Target, a CBM20 domain-containing protein from Opitutae (possibly a single domain of it): MPAVKSTAPRPVLTEITAAVDVGFGNTLYLRGEGPGLSWEKGIPLACVSSERWLVTVGETNKPVVCKFLINDLTWSTGEDYVVAPGSSVVLSPTF

Starting antibody Fv, with heavy (HC) and light (LC) chains each numbered sequentially: VH: QVQLQQSGAELVKPGASVKLSCKASGYTFTSPYVNWVRQRPEQGLEWIGWIDTNNGKTQYNEKFKGKATLTTDTSSSTAYMQLSRLTSEDSAVYFCARPDPGGRLQYWGQGTLVTVSA VL: DIVMTQSPATLSVTPGDRVSLSCRASQSVELKLHWYQQKSHESPRLLIKYASLSMSGIPSRFSGSGSGSDFTLSINSVEPEDVGVYYCQNVNSKNKTFGAGTKLELK

Computed backbone of the complex, before any changes:
């Protein structure tokens, strides 16, 4: 049995803010790898303003990998976003 | 289910050019980046560059600028790499690779052997 | 360009051994480091993405750790089928450089 560490990394919440305007009447979605995330179906971000969207990813000690979609249909361009667990980041996806 | 099929082996003379292809099949949407990698005999992997198949933007390893030219045909899901002014140092296997947008599998082609010989 | 340094160059092991392969970057690559396995006469296979995220279908004996500039691929009980060359790749910069590889072979 490997030695049990005296302190394990504590899972923490990860906050993701998307700074983007996706047009009136549209909703921004997040797909990826992390608690509550999948590549098959997005979760909606909460609209904070016309150009600001927020989501909290559940507790994890692993990197959160994600991309954004408009209406869970149109993918953001560019490479995957990789977010350190427990961080609070502002991302600026393009479409 | 997703497969990358690369064009067949090439035997060419120094100074020539070749155009290698990498065709995707069996998918609807993946990450748009097609990466190209060289492996010379008995040596490791060298990243050549990528092309974004949606908009044609490229990024090259500086070592390969002027040697490799990446293009794409968006209608056929095919990426191309042209290698110019070939020398014996260009003899290698050339791979293409695409990540799944979900990140679950990265797909690699089978490699294309290019042999440059007088 | 970020230089990726892998050590050891060759690792001779007995099945069942626990092994660690090192990859060091000349500058921080944050979490943007991938690990590949290439068996003889095969295309490379992505094992671990972003330092620690295992790809689907990869045996649980493989794990990755590290961040910044110091990364480790661990195999907790080597099997004969693990023979091959292991490469790390920086994916944080424009030039997506590979390390020179660590050859894993059986004694």
């Amino acid at each position: 049995m490997p030695a049990v560490k005296s302190t394990a990394p504590r899972p923490v919440l990860t906050e993701i803010t998307a700074a983007v305007d996706v047009g009136f009447g549209n909703t921004l979605y997040l797909r990826g790898e992390g608690p509550g995330l999948s590549w098959e179906k997005g979760i909606p971000l909460a609209c904070v303003s016309s150009e600001r969207w927020l989501v909290t990813v559940g507790e994890t000690n692993k990197p959160v990998v994600c991309k954004f979609l408009i209406n869970d249909l149109t993918w953001s361009t560019g490479e995957d976003y990789v977010v350190a667990p427990g961080s609070s980041v502002v991302l600026s996806p393009t479409f | 289910q997703v497969q990358l099929q690369q064009s067949g082996a090439e035997l060419v003379k120094p100074g020539a050019s070749v155009k290698l292809s990498c065709k995707a099949s069996g998918y609807t949407f993946t990450s748009p980046y097609v990466n190209w990698v060289r492996q010379r005999p008995e040596q490791g992997l060298e990243w050549i560059g990528w092309i974004d198949t949606n908009n044609g933007k490229t990024q090259y390893n500086e070592k390969f600028k002027g040697k490799a030219t990446l293009t794409t045909d968006t209608s056929s899901s095919t990426a191309y790499m042209q290698l110019s002014r070939l020398t014996s140092e260009d003899s290698a296997v050339y791979f293409c690779a695409r990540p799944d947008p979900g990140g679950r599998l990265q797909y690699w082609g089978q490699g294309t052997l290019v042999t440059v010989s007088a | 360009d970020i230089v990726m340094t892998q050590s050891p160059a060759t690792l001779s092991v007995t099945p069942g051994d626990r092994v660690s392969l090192s990859c060091r970057a000349s500058q921080s690559v944050e979490l943007k480091l991938h690990w590949y396995q290439q068996k003889s006469h095969e295309s490379p296979r992505l094992l671990i993405k972003y330092a620690s995220l295992s790809m689907s279908g990869i045996p649980s004996r493989f794990s990755g750790s590290g961040s910044g500039s110091d990364f480790t691929l661990s195999i907790n009980s080597v099997e004969p089928e693990d023979v091959g060359v292991y490469y790390c790749q920086n994916v944080n910069s424009k030039n997506k450089t590979f390390g020179a590889g660590t050859k894993l072979e059986l004694k």

All structures and binding effects here are predicted from modelled interfaces, not measured.

## Variant 1

HC tyrosine 33 to asparagine replaces a CDR-H1 residue that rests against target Gly78 and hydrogen bonds to its backbone. The modelled interaction is essentially unchanged, and the starting design remains the parent sequence. Asn33 makes no lasting target contact, which suggests that the tyrosine's contacts are dispensable here.

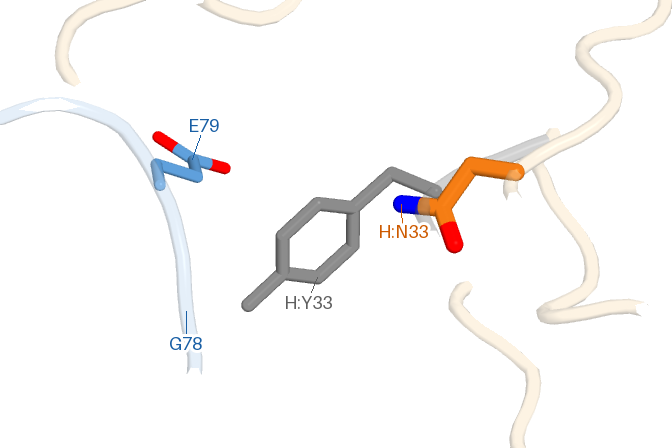
HC tyrosine 33 to asparagine near target Gly78 and Glu79, with the old side chain gray, the new one orange and target residues blue. In every panel, a dashed line is a polar contact in that particular model; the discussion ignores those that don't recur across predictions.

## Variant 2

Three substitutions come together: HC phenylalanine 29 to arginine, HC arginine 104 to threonine and LC serine 52 to asparagine. Phe29 has no stable target contact, Arg104 forms a salt bridge with target Glu40, and Ser52 grazes target Lys62 and Pro63.

The modelled interaction gets weaker, so the parent sequence stays. LC Asn52 packs against Pro63 and makes a backbone hydrogen bond with Lys62, and the HC Gly103 backbone bonds to target Asp80. HC Arg29 finds no partner, and HC Thr104 only brushes Asp80. The lost salt bridge may outweigh the gains, though that substitution is not tested alone.

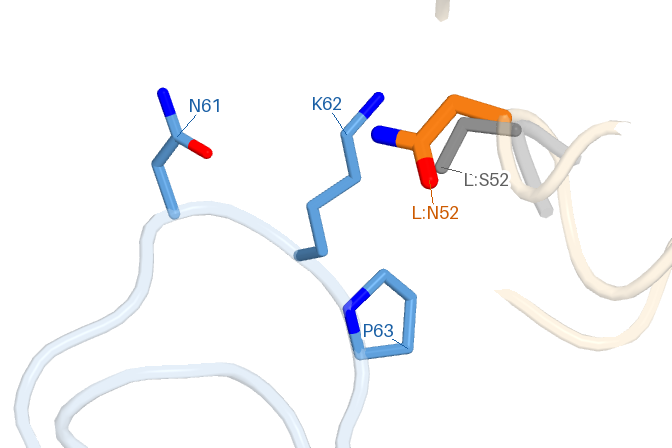
LC serine 52 to asparagine, beside target Asn61, Lys62 and Pro63.

## Variant 3

This variant combines HC tyrosine 33 to leucine, LC serine 52 to asparagine and LC lysine 96 to asparagine. Tyr33 bonds to target Gly78, Ser52 lies at the edge of target Lys62 and Pro63, and Lys96 in CDR-L3 pairs with target Glu79.

The modelled interaction becomes much weaker, and the variant is dropped. No reliable binding arrangement emerges. Since HC position 33 can lose its contacts harmlessly, removal of the Lys96 charge is a plausible but unproven cause.

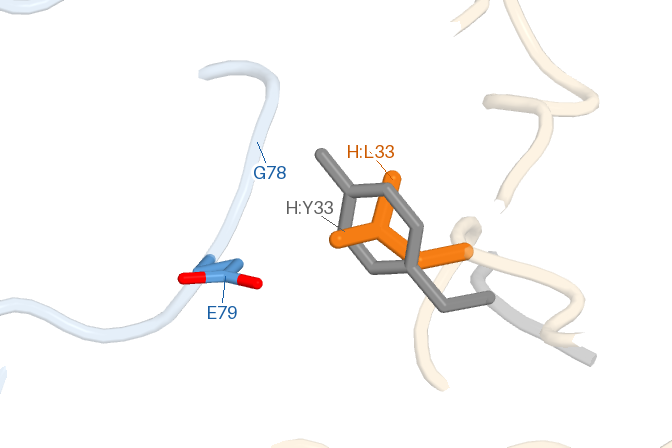
HC tyrosine 33 to leucine, with target Gly78 and Glu79.

## Variant 4

The substitutions are HC phenylalanine 29 to asparagine, LC tyrosine 50 to leucine and LC serine 52 to glutamate. Phe29 and Ser52 offer little or no contact, while Tyr50 in CDR-L2 lies against target Val65, Asp80 and Val82 and hydrogen bonds to Asp80.

A much weaker modelled interaction leaves the parent sequence in place. The complex is too uncertain to assign contacts. Leucine has neither the broad ring nor the hydroxyl of tyrosine, so it may suit this partly hydrophobic, partly acidic patch poorly, but the other substitutions could contribute.

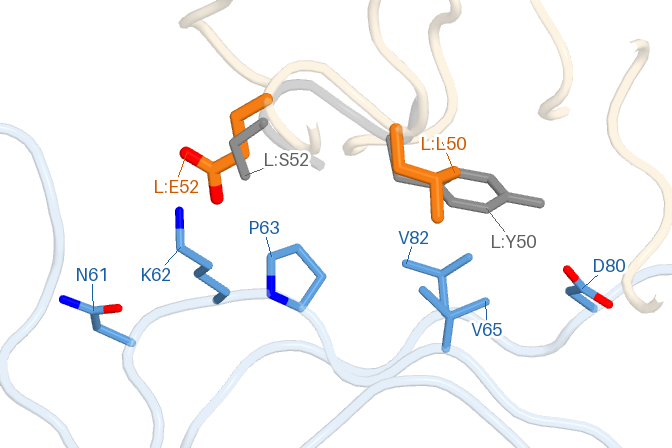
LC tyrosine 50 to leucine and serine 52 to glutamate, with target Asn61, Lys62, Pro63, Val65, Asp80 and Val82.

## Variant 5

HC proline 101 to histidine changes a CDR-H3 residue with no consistent target contact. The modelled interaction gets stronger, and this variant becomes the parent sequence. His101 packs against target Trp39 and Lys67 and hydrogen bonds to target Asp80. Its imidazole ring probably helps by supplying both a flat packing surface and a hydrogen-bond donor, which proline lacks.

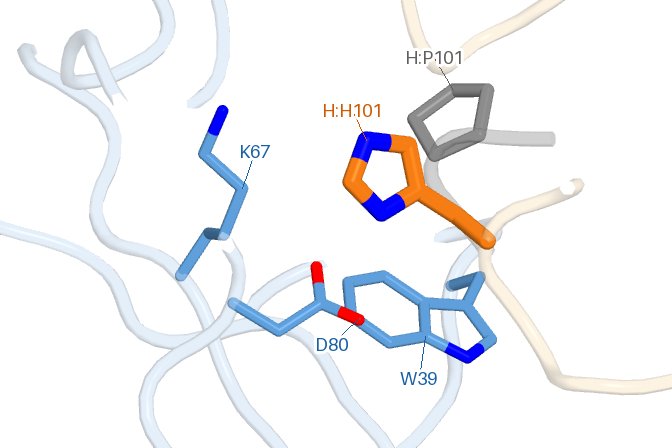
HC proline 101 to histidine, among target Trp39, Lys67 and Asp80.

## Variant 6

HC lysine 57 to asparagine alters a CDR-H2 residue that does not engage the target. The modelled interaction holds about level, and the substitution is not kept. Asn57 makes no contact either. HC His101 stops packing against target Lys67, so that contact appears to matter little.

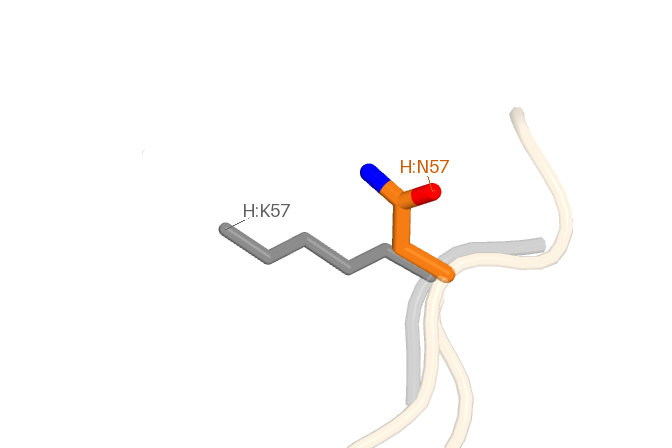
HC lysine 57 to asparagine, with no target residue close enough to show.

## Variant 7

HC tryptophan 50 to asparagine joins HC histidine 101 to valine and LC leucine 53 to glutamine. Trp50 skims target Glu79, His101 contacts target Trp39, Lys67 and Asp80, and Leu53 sits against target Lys62 and Pro63.

Here the modelled interaction weakens sharply, and the parent sequence is retained. The model settles on no dependable complex. Valine cannot reproduce the histidine's hydrogen bond, and glutamine makes a hydrophobic contact site polar, but these possible costs cannot be separated from the loss of tryptophan.

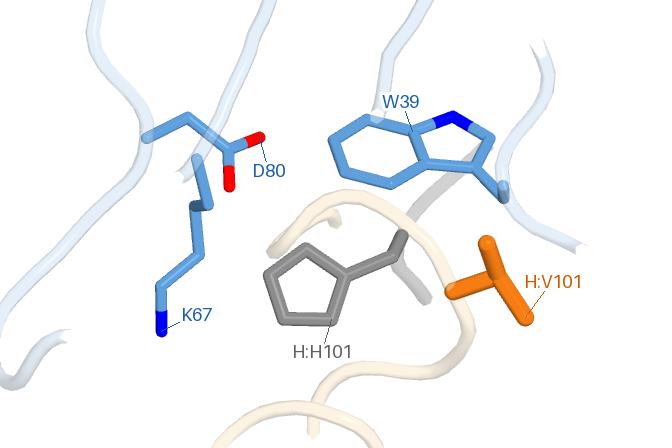
HC histidine 101 to valine, with target Trp39, Lys67 and Asp80.

## Variant 8

This variant makes HC histidine 101 to serine, LC tyrosine 50 to phenylalanine and LC lysine 96 to tyrosine. His101 and Tyr50 both hydrogen bond to target Asp80 alongside their packing contacts, and Lys96 forms a salt bridge with target Glu79.

The result is a far weaker modelled interaction, and nothing carries forward. The binder's placement is too doubtful to describe. Replacing three partners of these adjacent acidic residues at once is a likely reason, with no way to apportion the effect.

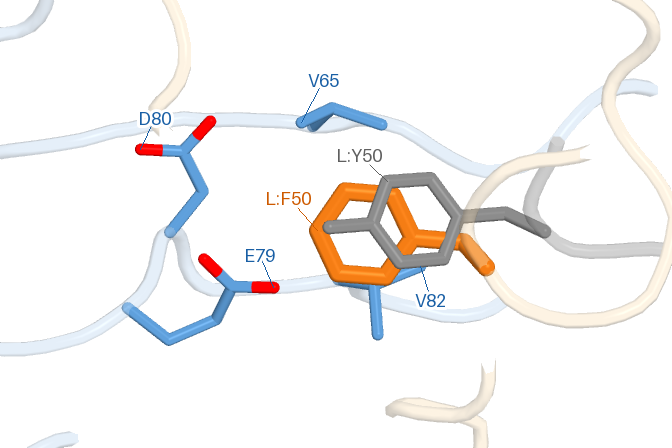
LC tyrosine 50 to phenylalanine, near target Val65, Glu79, Asp80 and Val82.

## Variant 9

The changes are HC phenylalanine 29 to serine, HC serine 31 to aspartate and LC serine 52 to alanine. Neither HC residue has a stable target contact, and Ser52 lightly touches target Lys62 and Pro63.

The modelled interaction strengthens, and all three enter the parent sequence. LC Ala52 packs against Pro63, a reasonable match between small nonpolar surfaces. HC Ser29 makes no contact, HC Asp31 sits near the like charge of target Asp80, and HC His101 loses touch with target Lys67. These contacts do not fully explain the gain, and no single substitution can be credited.

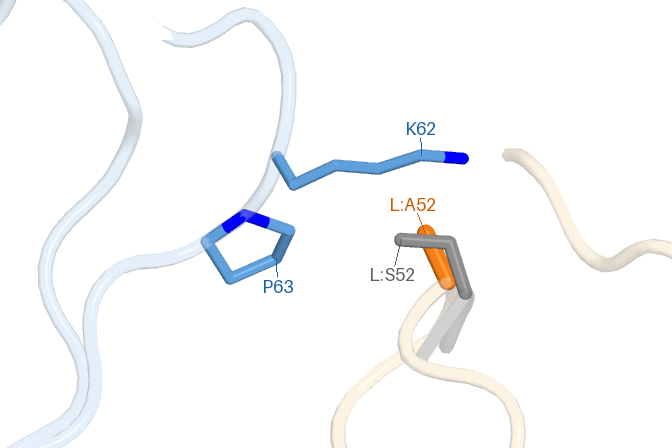
LC serine 52 to alanine, beside target Lys62 and Pro63.

## Variant 10

HC aspartate 31 to phenylalanine comes with HC tyrosine 33 to arginine and LC lysine 96 to leucine. Asp31 is near target Asp80, Tyr33 bonds to the target Gly78 backbone and now packs against Glu79, and Lys96 pairs with that same glutamate.

The modelled interaction gets much weaker, so the parent sequence stands. HC Arg33 takes up a salt bridge with Glu79, LC Leu96 makes no contact, and HC Phe31 grazes target Lys67 and Asp80. HC His101 and LC Tyr50 both lose their hydrogen bonds to Asp80, which may account for the decline.

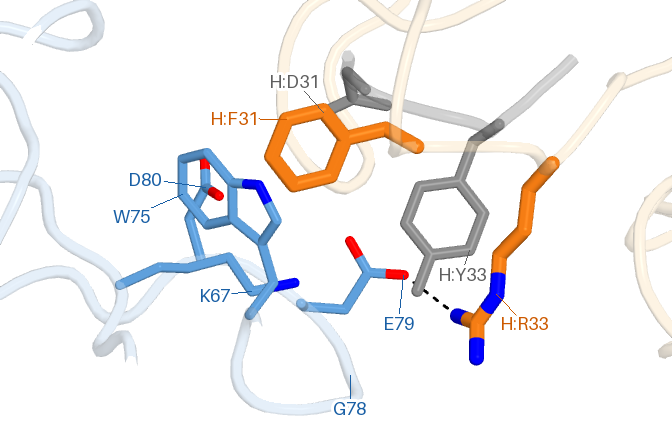
HC tyrosine 33 to arginine and aspartate 31 to phenylalanine, with target Lys67, Trp75, Gly78, Glu79 and Asp80.

## Variant 11

The substitutions are HC threonine 30 to isoleucine, LC alanine 52 to arginine and LC leucine 53 to tyrosine. Thr30 brushes target Trp75, Ala52 and Leu53 both rest on target Pro63, and Leu53 also meets target Lys62.

The modelled interaction is far weaker, and the variant is set aside. LC Arg52 bonds to the target Asn61 backbone, while LC Tyr53 bonds to the target Glu33 and Pro63 backbones and extends its packing to Val65. HC Arg104 gains contacts with target Trp39 and Glu40, and HC Ile30 makes none. However, HC His101 loses its bond to target Asp80 and LC Leu31 leaves target Val82. The bulkier CDR-L2 residues may shift the binder out of register.

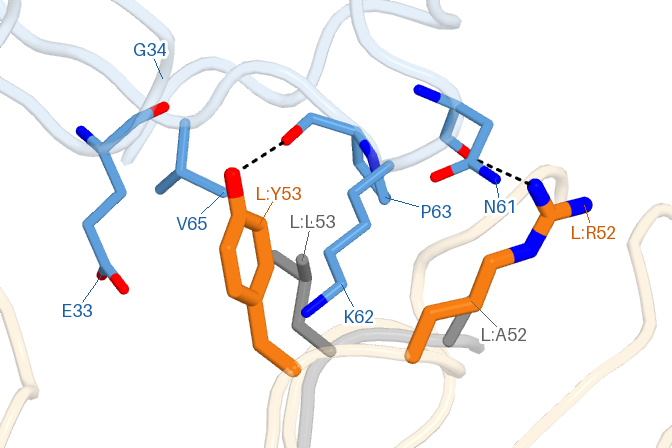
LC leucine 53 to tyrosine and alanine 52 to arginine, with target Glu33, Gly34, Asn61, Lys62, Pro63 and Val65.

## Variant 12

This variant combines HC aspartate 31 to glutamine, HC tyrosine 33 to arginine and LC leucine 31 to glutamate. Asp31 neighbors target Asp80, Tyr33 contacts target Gly78 and Glu79, and Leu31 in CDR-L1 covers target Pro63, Val82 and Ala84.

A large weakening of the modelled interaction keeps the parent sequence unchanged. LC Glu31 only skims the nonpolar patch, which probably suits a charge poorly. HC Gln31 grazes target Lys67, and HC Arg33 pairs with Glu79. Asp80 gains HC Arg104 and the HC Gly102 backbone as partners but loses its bonds to HC His101 and LC Tyr50, apparently a poor exchange.

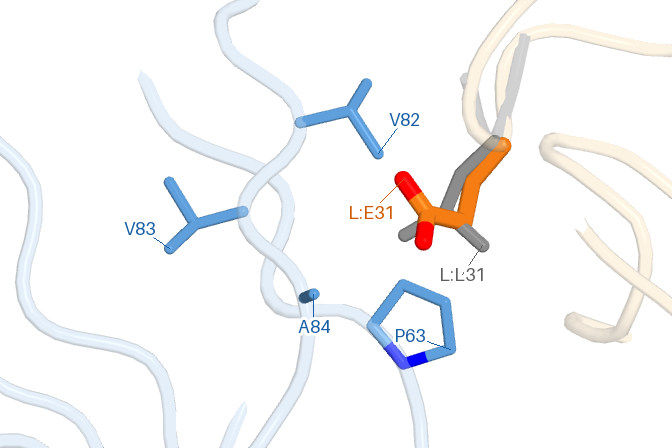
LC leucine 31 to glutamate, facing target Pro63, Val82, Val83 and Ala84.

## Variant 13

LC lysine 49 to asparagine replaces a framework residue that forms a salt bridge with target Glu33. The modelled interaction gets much weaker, and lysine is retained. The shorter, neutral Asn49 hardly reaches Glu33. The hydrogen bonds from HC Tyr33 to target Gly78 and from HC His101 to target Asp80 also disappear, suggesting that this salt bridge helps position the whole Fv.

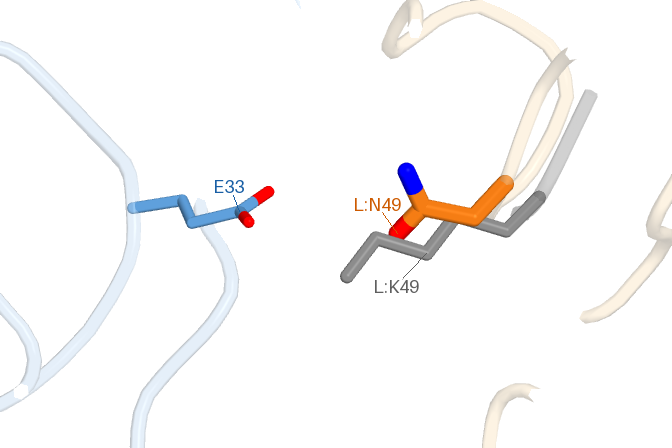
LC lysine 49 to asparagine, opposite target Glu33.

## Variant 14

HC glycine 102 to arginine changes a CDR-H3 residue in marginal contact with target Trp39 and Glu40. Little changes in the modelled interaction, and the parent sequence keeps glycine. Arg102 packs against Glu40 without forming a salt bridge, so the site seems to have room for the side chain but little use for its charge.

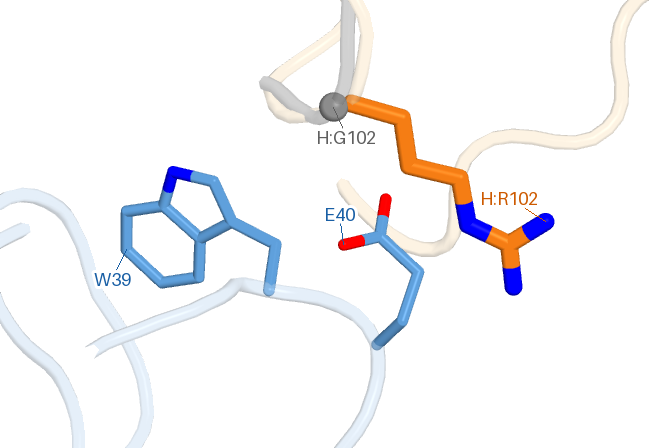
HC glycine 102 to arginine, near target Trp39 and Glu40.

## Variant 15

HC tyrosine 33 to arginine is made alone, replacing the residue that bonds to target Gly78 and packs against Glu79. The modelled interaction weakens greatly, and the substitution is rejected. Arg33 forms a salt bridge with Glu79, but HC His101 loses its bond to target Asp80. Since asparagine is tolerated here in the starting design, the likely problem is arginine rearranging the interface rather than the absence of tyrosine. This substitution could by itself explain the losses in variants 10 and 12.

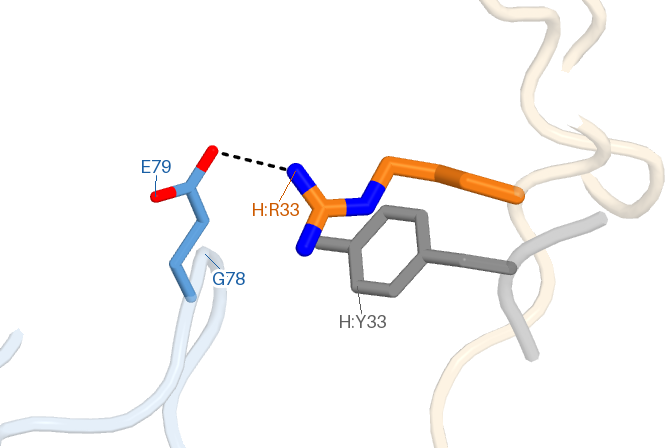
HC tyrosine 33 to arginine, with target Gly78 and Glu79.

## Final design

The best design is variant 9, which carries HC phenylalanine 29 to serine, HC serine 31 to aspartate, HC proline 101 to histidine and LC serine 52 to alanine. Its modelled interaction is much stronger than that of the starting design, and its interface is predicted with confidence.

Final sequence: VH: QVQLQQSGAELVKPGASVKLSCKASGYTSTDPYVNWVRQRPEQGLEWIGWIDTNNGKTQYNEKFKGKATLTTDTSSSTAYMQLSRLTSEDSAVYFCARPDHGGRLQYWGQGTLVTVSA VL: DIVMTQSPATLSVTPGDRVSLSCRASQSVELKLHWYQQKSHESPRLLIKYAALSMSGIPSRFSGSGSGSDFTLSINSVEPEDVGVYYCQNVNSKNKTFGAGTKLELK

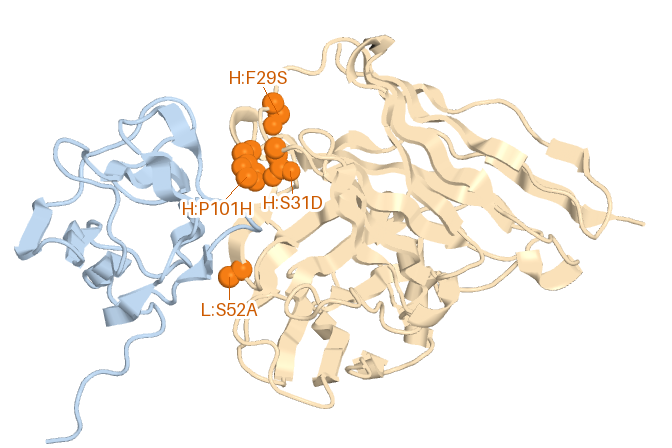
The final complex, with the target pale blue, the binder pale orange and side chains that differ from the start as orange spheres.

## What the target wants

The predictions favor hydrogen-bond donors with flat rings around target Asp80: histidine at HC 101, also packing against target Trp39, and tyrosine at LC 50, also covering target Val65 and Val82. They favor a long, positive side chain at LC 49 for target Glu33, which HC Arg104 also pairs with in the final design. LC Lys96 opposite target Glu79 appears worth keeping, although the evidence for it, Arg104 and Tyr50 comes only from combined substitutions.

On similarly indirect evidence, the target patch formed by Pro63, Val82 and Ala84 appears to prefer modest nonpolar residues, as in LC Leu31, Ala52 and Leu53, with LC Lys32 adding packing against Val82. HC positions 57 and 102 accept the substitutions tried without predicted benefit.

The predictions argue against arginine at HC 33, a short neutral residue at LC 49 and, more tentatively, a negative charge at LC 31 or added bulk at LC 52 and 53. Above all, new contacts should not come at the expense of the hydrogen bond between HC His101 and target Asp80, whose loss repeatedly accompanies a much weaker modelled interaction.